Researcher: The target is a Rieske (2Fe-2S) protein from Actinomycetes.

Target sequence: MTTGTPTVQATKRVHVGSEAEFEEGSRKIVEVDGKRVGVFKYRGKYRAYLNVCLHQGGPVCEGKYFPRTTAEVNDGGELIKEGSDFDSAHLVCPWHGWEYDLATGEHVADSSYALKKYTVTIEDGDVYVQQ

Starting minibinder sequence: SLTKRFFRRKYEEVAEIVPTLGPRARRRALKLYLRELVDNAGLYFGNPEAFAGYRKLRAVILANLRAQ

Folding the sequences together gives this model.
């Protein structure tokens, strides 16, 4: 038995497109409640972030992917091996090059900076996004 | 190239921090260097070679922080 007045305010989902139209590694920019949101498909998983870089507000979701640059150092702190991790992508803001882990939305050098995350749902082969 | 030599010197500067400071001071110095570097990413972003060097230097600093 439910008590109290239910305040049913359905959070409206925004239709992004079909799964069939969402290629691996692609993105789509949609508007959610007057804000631009980037929806990404990466390694078979969907992620969505507000299109606002935490540096100076640039359109971070319109940036390019870069693989994660790796480094191995010795006990003296000297570089001994460098490489790229193609399984891990960084989203790079096109304004000043700030980078975020695509899977988590966290800035690669300081996890206290994180892009605002949106929820992605799949229903009957269609992709939806909401806050 | 001049860009590669520039970043080579930067790697050396980072490596000097690691053996010359105690653990707390070293961690603080590396974090400050990292913050300044990242805040100025835009200096390198417009040049692909420079941006790659910046990303590598950032990775070197992060690796040294993880070694703590």
């Amino acid at each position: 038995m439910t008590t109290g007045t239910p305040t049913v305010q359905a959070t409206k989902r925004v239709h992004v497109g079909s799964e069939a139209e969402f290629e691996e590694g692609s993105r789509k920019i949609v508007e959610v409640d007057g804000k631009r949101v980037g929806v990404f498909k990466y390694r078979g998983k969907y992620r969505a972030y507000l299109n606002v870089c935490l540096h100076q507000g640039g359109p971070v979701c319109e940036g390019k992917y870069f693989p994660r640059t790796t480094a191995e150092v010795n006990d003296g702190g000297e570089l001994i091996k460098e490489g790229s991790d193609f399984d891990s992508a960084h989203l790079v803001c096109p304004w000043h090059g700030w980078e975020y882990d695509l899977a988590t939305g966290e800035h690669v050098a300081d996890s206290s900076y994180a892009l605002k995350k949106y929820t992605v749902t799949i229903e009957d082969g269609d992709v939806y996004v909401q806050q | 190239s001049l860009t590669k030599r520039f970043f080579r010197r930067k790697y050396e500067e980072v490596a000097e921090i690691v053996p010359t400071l105690g653990p707390r001071a070293r961690r603080r110095a590396l974090k400050l260097y990292l913050r300044e570097l990242v805040d100025n990413a835009g200096l390198y972003f417009g040049n692909p070679e420079a941006f790659a060097g910046y990303r590598k230097l950032r990775a070197v600093i992060l690796a040294n922080l993880r070694a703590q």

Modeller: Every structure and outcome here is a computed prediction, not a measurement.

Researcher: The starting design is our template, meaning the best so far. Consider N to S at binder position 64, in helix 3. N64 rests against target V73 and G77 and hydrogen-bonds to the G77 backbone. Does this raise, lower, or preserve binding?

Modeller: It is predicted to preserve it, and the template stays. The shorter serine loses the hydrogen bond and only grazes both residues, which suggests that bond contributes little.

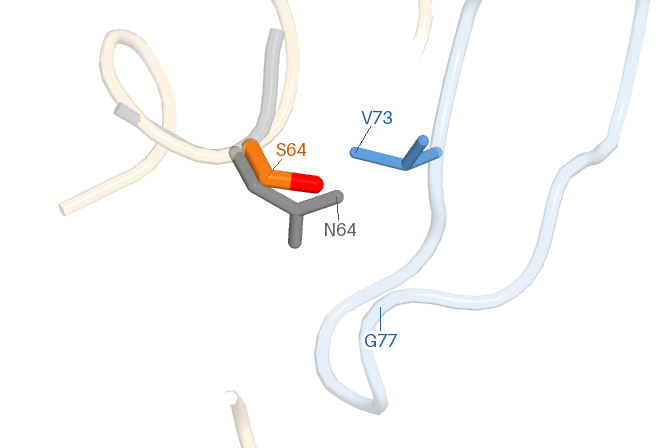
N to S at position 64 near target V73 and G77, with the old side chain gray, the new one orange and target residues blue. Dashes in these pictures mark polar contacts in a single prediction; the description keeps to bonds found in a majority of the models.

Researcher: In helix 2, R35 just brushes target D110 and Y113. Is R to E at position 35 enhancing, neutral, or detrimental for affinity?

Modeller: Neutral in the prediction, so it is not kept. Glutamate makes no lasting contact, and binder V38 and K56 lose their packing with target H107 and L79, respectively. The position seems too peripheral for charge reversal to matter.

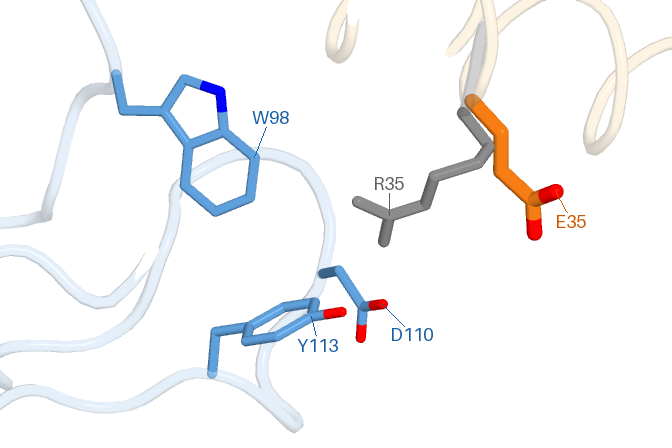
R to E at position 35, with target W98, D110 and Y113.

Researcher: G42, in helix 2, forms a backbone-to-backbone hydrogen bond with target H96. What happens to binding with G to K at position 42?

Modeller: It is predicted to fall sharply, so glycine stays. Lysine lies against H96, but the backbone bond is gone. Its long, positive side chain may prevent the two backbones from meeting.

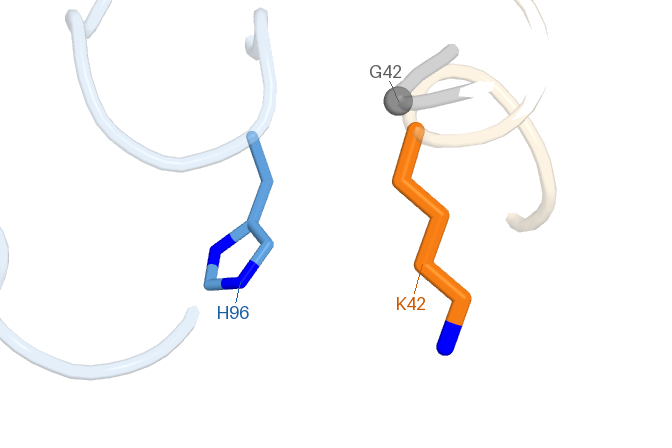
G to K at position 42, beside target H96.

Researcher: What's the verdict on R to L at position 55 with N to I at position 64? R55, in helix 3, contacts target F66, hydrogen-bonds to T69, H90 and the P67 backbone, and forms a salt bridge with E99. N64 meets target V73 and G77.

Modeller: Unfavorable: much weaker predicted binding, and neither is kept. The binder cannot be placed reliably. Leucine cannot supply arginine's polar bonds, a plausible cause, though the isoleucine may contribute.

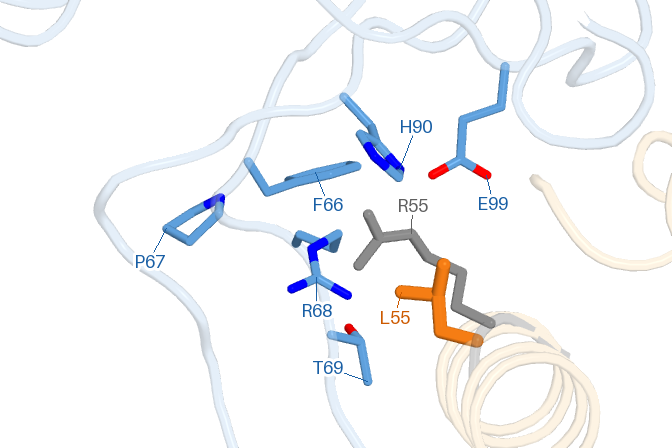
R to L at position 55, among target F66, P67, T69, H90 and E99.

Researcher: Y11, in helix 1, has no consistent contact with the target. Would Y to R at position 11 make the binder better?

Modeller: Probably, yes. Predicted binding improves, and this becomes the template. R11 reaches target L79, while binder A63 gains contact with target A71. Arginine's long hydrocarbon stem can lie against a leucine while its charge stays in water, which may explain the gain.

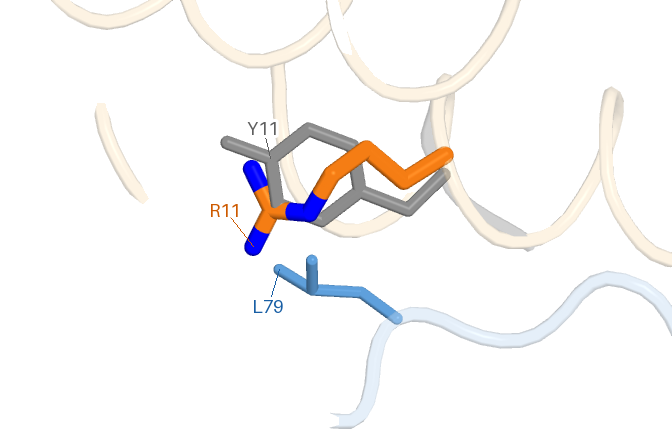
Y to R at position 11, beside target L79.

Researcher: A59, in helix 3, sits against target T69 and T70. Does A to G at position 59 enhance binding?

Modeller: No, it greatly reduces modelled binding, so alanine stays. No dependable binding arrangement emerges. Glycine removes the methyl group facing those threonines and tends to loosen helices; either could be responsible.

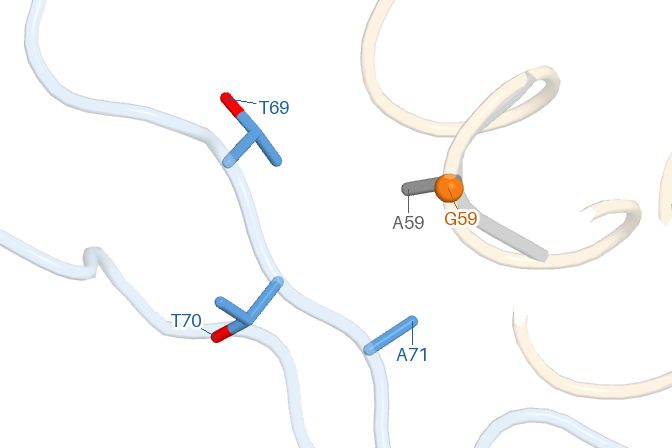
A to G at position 59, with target T69, T70 and A71.

Researcher: Consider R to K at position 35 with L to M at position 62. In this template, R35 forms a salt bridge with target D110 and contacts Y113, while L62, in helix 3, grazes target V108. Does the pair raise, lower, or preserve binding?

Modeller: It raises predicted binding, and both enter the template. K35 has no stable contact, while M62 settles against target A109. Flexible methionine may fit that small nonpolar surface better than branched leucine, but neither substitution is tested alone.

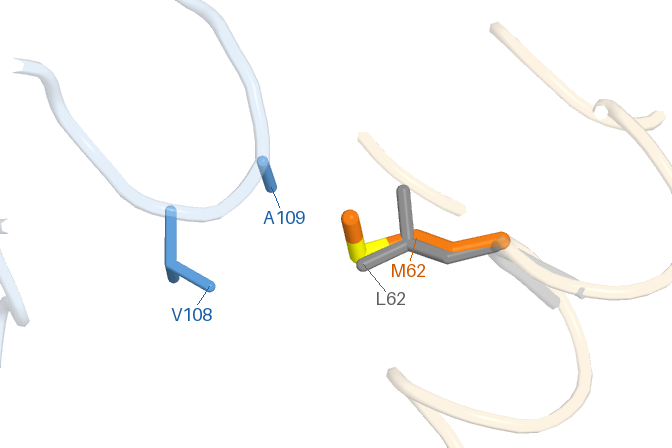
L to M at position 62, near target V108 and A109.

Researcher: K56, in helix 3, lies along target L79 and E82, forming a salt bridge with the latter. How would you classify K to R at position 56?

Modeller: Neutral for computed affinity, so the template stands. Arginine keeps those interactions, although binder V38 loses contact with target H107. One long, positive side chain apparently serves as well as the other.

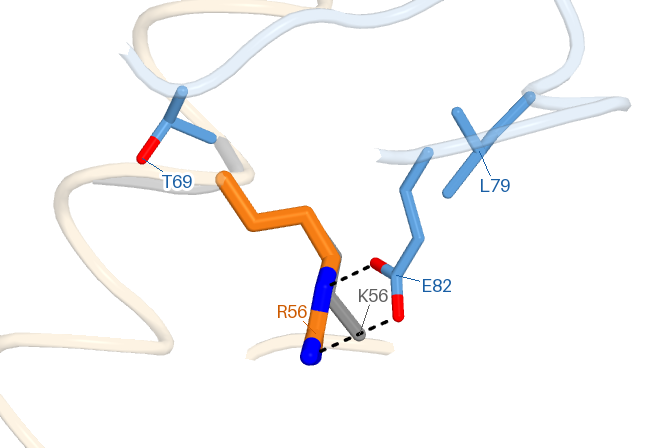
K to R at position 56, with target T69, L79 and E82.

Researcher: R58, in helix 3, pairs its charge with target E99 and touches V108. What happens with R to P at position 58?

Modeller: Expected binding drops steeply, and arginine stays. The candidate has no trustworthy placement on the target. Proline cannot form the salt bridge and lacks the backbone hydrogen a helix needs, so it probably disturbs neighbouring contacts too.

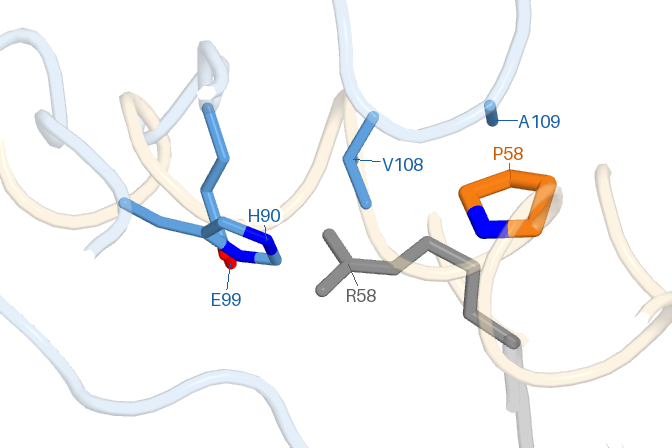
R to P at position 58, laid onto the earlier design's pose, with target H90, E99, V108 and A109.

Researcher: What's the verdict on F to Y at position 51 with A to S at position 59? F51, in helix 3, nestles against target F66, V92 and G97; binder A59 meets target T69 and T70.

Modeller: Indifferent: no real predicted change, and neither is kept. Tyrosine retains the ring's contacts and adds a hydrogen bond to the G97 backbone, while serine keeps only T69. Preserving an aromatic ring and a small side chain may suffice, or a gain and a loss may cancel.

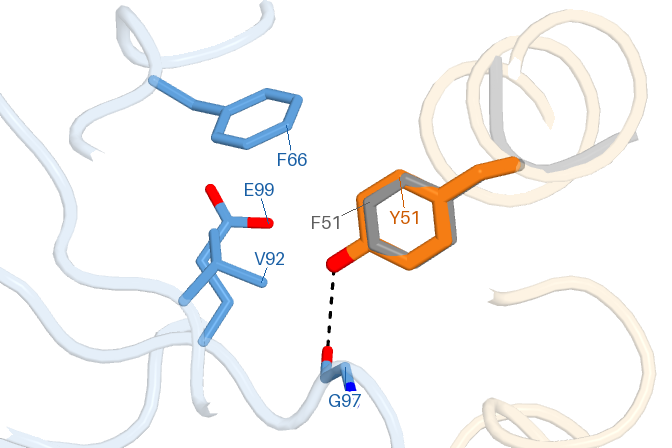
F to Y at position 51, among target F66, V92, G97 and E99.

Researcher: Would F to I at position 51 with R to K at position 55 make the binder better? F51 covers that same patch, and R55 engages target F66, P67, T69 and E99.

Modeller: Probably not; the prediction is far worse, and the template holds. No convincing complex forms in the model. Isoleucine lacks the flat ring, and lysine keeps the charge without arginine's spread of hydrogen-bond donors. Either loss could matter.

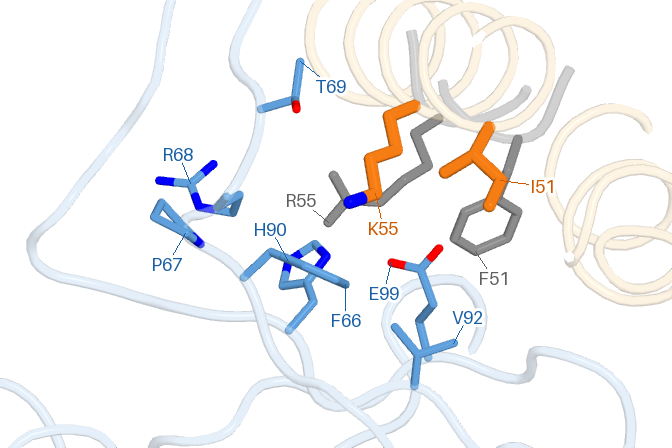
R to K at position 55 and F to I at position 51, with target F66, P67, T69, H90, V92 and E99.

Researcher: V38, in helix 2, contacts target W98 and H107, with a backbone hydrogen bond to W98. Binder K56 still meets target L79 and E82. Does V to I at position 38 with K to L at position 56 enhance binding?

Modeller: Yes, it enhances predicted binding, and both join the template. I38 keeps the backbone bond and H107, trading W98 packing for target A109. L56 gives up the salt bridge but lies against target T69, L79 and E82. Binder R55 also regains its bond to target H90. Better nonpolar fit is a plausible reason, though the credit cannot be divided.

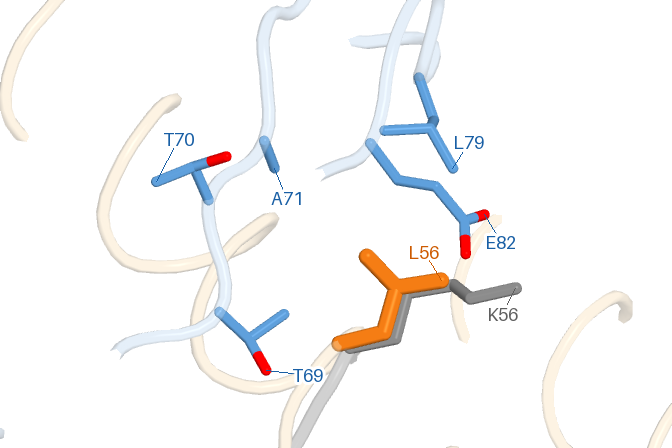
K to L at position 56, with target T69, T70, A71, L79 and E82.

Researcher: Consider R to G at position 11 with F to L at position 45. R11 touches target L79, and F45, in helix 2, spans target V92, P94, W95, H96 and G97. Does binding rise, fall, or hold?

Modeller: It falls in the prediction, so neither is kept. G11 loses L79, L45 reaches only H96 and G97, and binder I38 loses its bond to target W98. Both substitutions shrink the contact surface, so both may contribute.

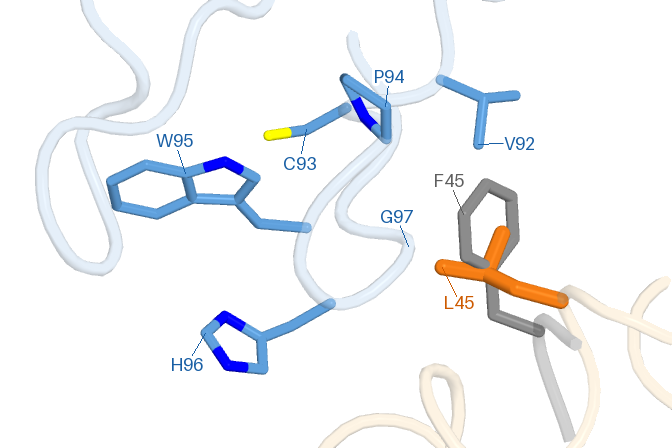
F to L at position 45, against target V92 through G97.

Researcher: How would you classify F to L at position 45 with R to S at position 55? F45 covers that same stretch, and R55 engages target F66, P67, T69, H90 and E99.

Modeller: Detrimental to computed affinity; the template stays. L45 retains only P94, H96 and G97, and S55 scarcely reaches T69 and E99. Binder I38 again loses its backbone bond, hinting that the phenylalanine helps seat helix 2, although arginine's lost bonds could also explain the decline.

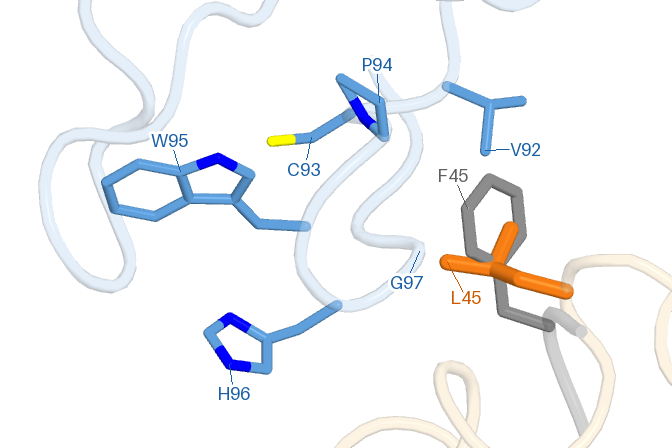
F to L at position 45, with target V92, C93, P94, W95, H96 and G97.

Researcher: What's the verdict on F to L at position 51 with L to Y at position 56? F51 now touches target F66, V92, G97 and E99; binder L56 touches target T69, L79 and E82.

Modeller: Unfavorable: far weaker modelled binding, so neither carries forward. L51 keeps only F66. Y56 leaves L79, adding contact with target G83 and a hydrogen bond to S84. Binder R11 also loses L79, and I38 its backbone bond. The missing ring, the bulky tyrosine, or both may shift the binder.

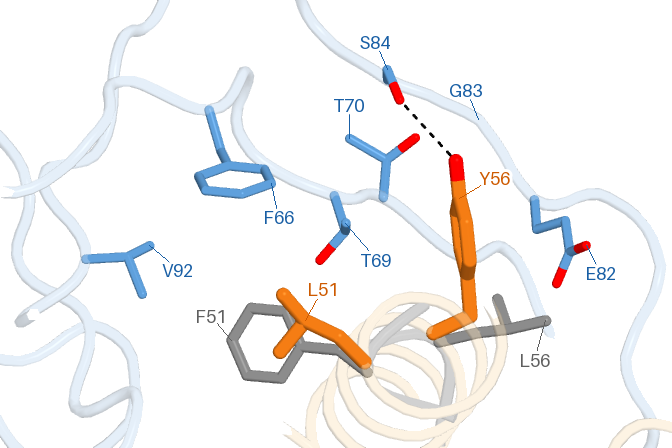
L to Y at position 56 and F to L at position 51, with target F66, T69, E82, G83, S84 and V92.

Researcher: Would N to S at position 64 improve the present template? N64 still touches target G77 and bonds to its backbone.

Modeller: Probably not; predicted binding looks unchanged, and asparagine stays. Serine again only skims target V73 and G77, supporting the inference that this hydrogen bond is dispensable.

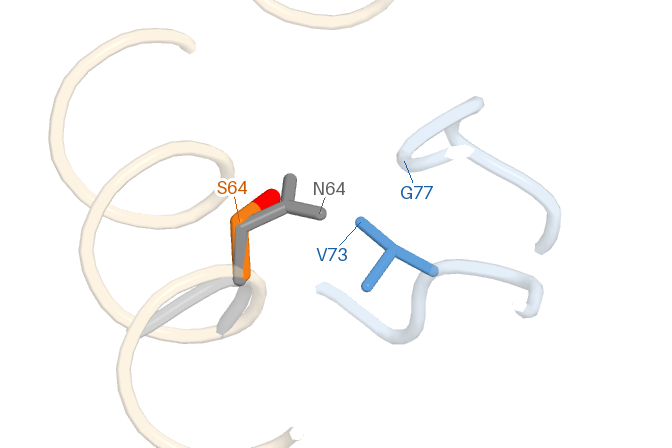
N to S at position 64, near target V73 and G77.

Researcher: In helix 3, A59 touches target T69, and A63 touches target V73. Does A to T at position 59 with A to V at position 63 enhance binding?

Modeller: No, computed binding is essentially unaltered, and the template stands. T59 adds target T70 and A71, and V63 also reaches A71, but binder R55 loses its bond to target H90. Extra packing may be offset by such losses, or by these branched residues' poorer fit to a helix.

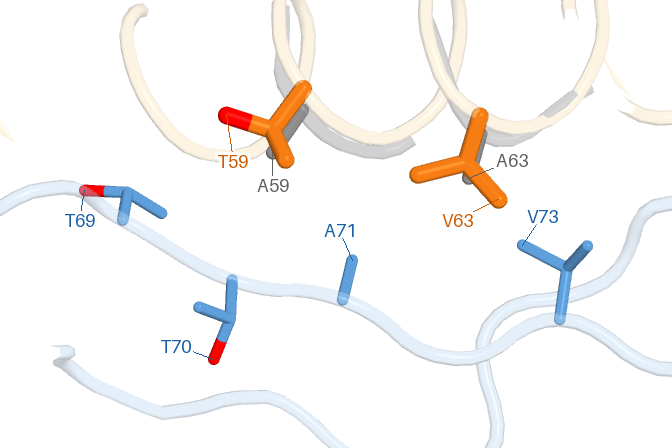
A to T at position 59 and A to V at position 63, with target T69, T70, A71 and V73.

Researcher: Consider I to F at position 38 with G to D at position 42. I38 contacts target H107 and A109, and the two positions make backbone bonds to target W98 and H96, respectively. Is binding raised, lowered, or preserved?

Modeller: Preserved, by prediction, so neither is adopted. Both bonds survive. F38 adds packing with target W98, D110 and Y113, and D42 leans on H96. Glycine therefore seems not to be essential, at least alongside F38. The contacts do not explain why broader packing brings no gain.

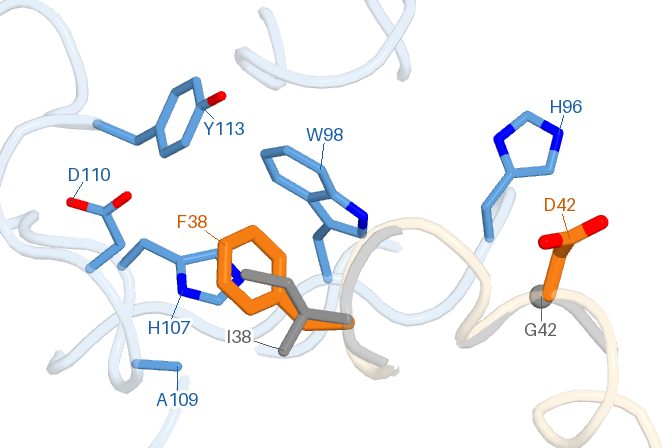
I to F at position 38 and G to D at position 42, with target H96, W98, H107, A109, D110 and Y113.

Researcher: Which candidate ranks best overall?

Modeller: The one carrying R11, K35, I38, L56 and M62. It is predicted to bind far better than the start, with a confidently modelled interface.

Its sequence: SLTKRFFRRKREEVAEIVPTLGPRARRRALKLYLKELIDNAGLYFGNPEAFAGYRLLRAVIMANLRAQ

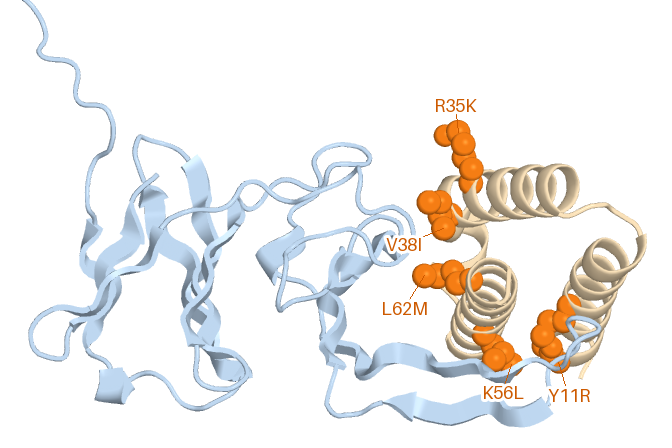
The whole final complex, with the target pale blue, the binder pale orange and side chains that differ from the start as orange spheres.

Researcher: What does this target want from a binder?

Modeller: The predictions favor aromatic rings at binder positions 45 and 51, covering target V92 through G97 and F66, and arginine at 55, bonding to target P67, T69, H90 and E99. That evidence comes from paired substitutions. Binder R58 adds another salt bridge to E99, while positions 38 and 42 hold target W98 and H96 through backbone bonds.

Around that core, they favor arginine at 11 against target L79, and the better candidates carry nonpolar I38, L56 and M62. Position 59 suits a small side chain, while 35 and 64 tolerate the changes tried.

They disfavor proline at 58, glycine at 59 and lysine at 42, along with every combination tried that replaces R55 or removes the ring at 45 or 51.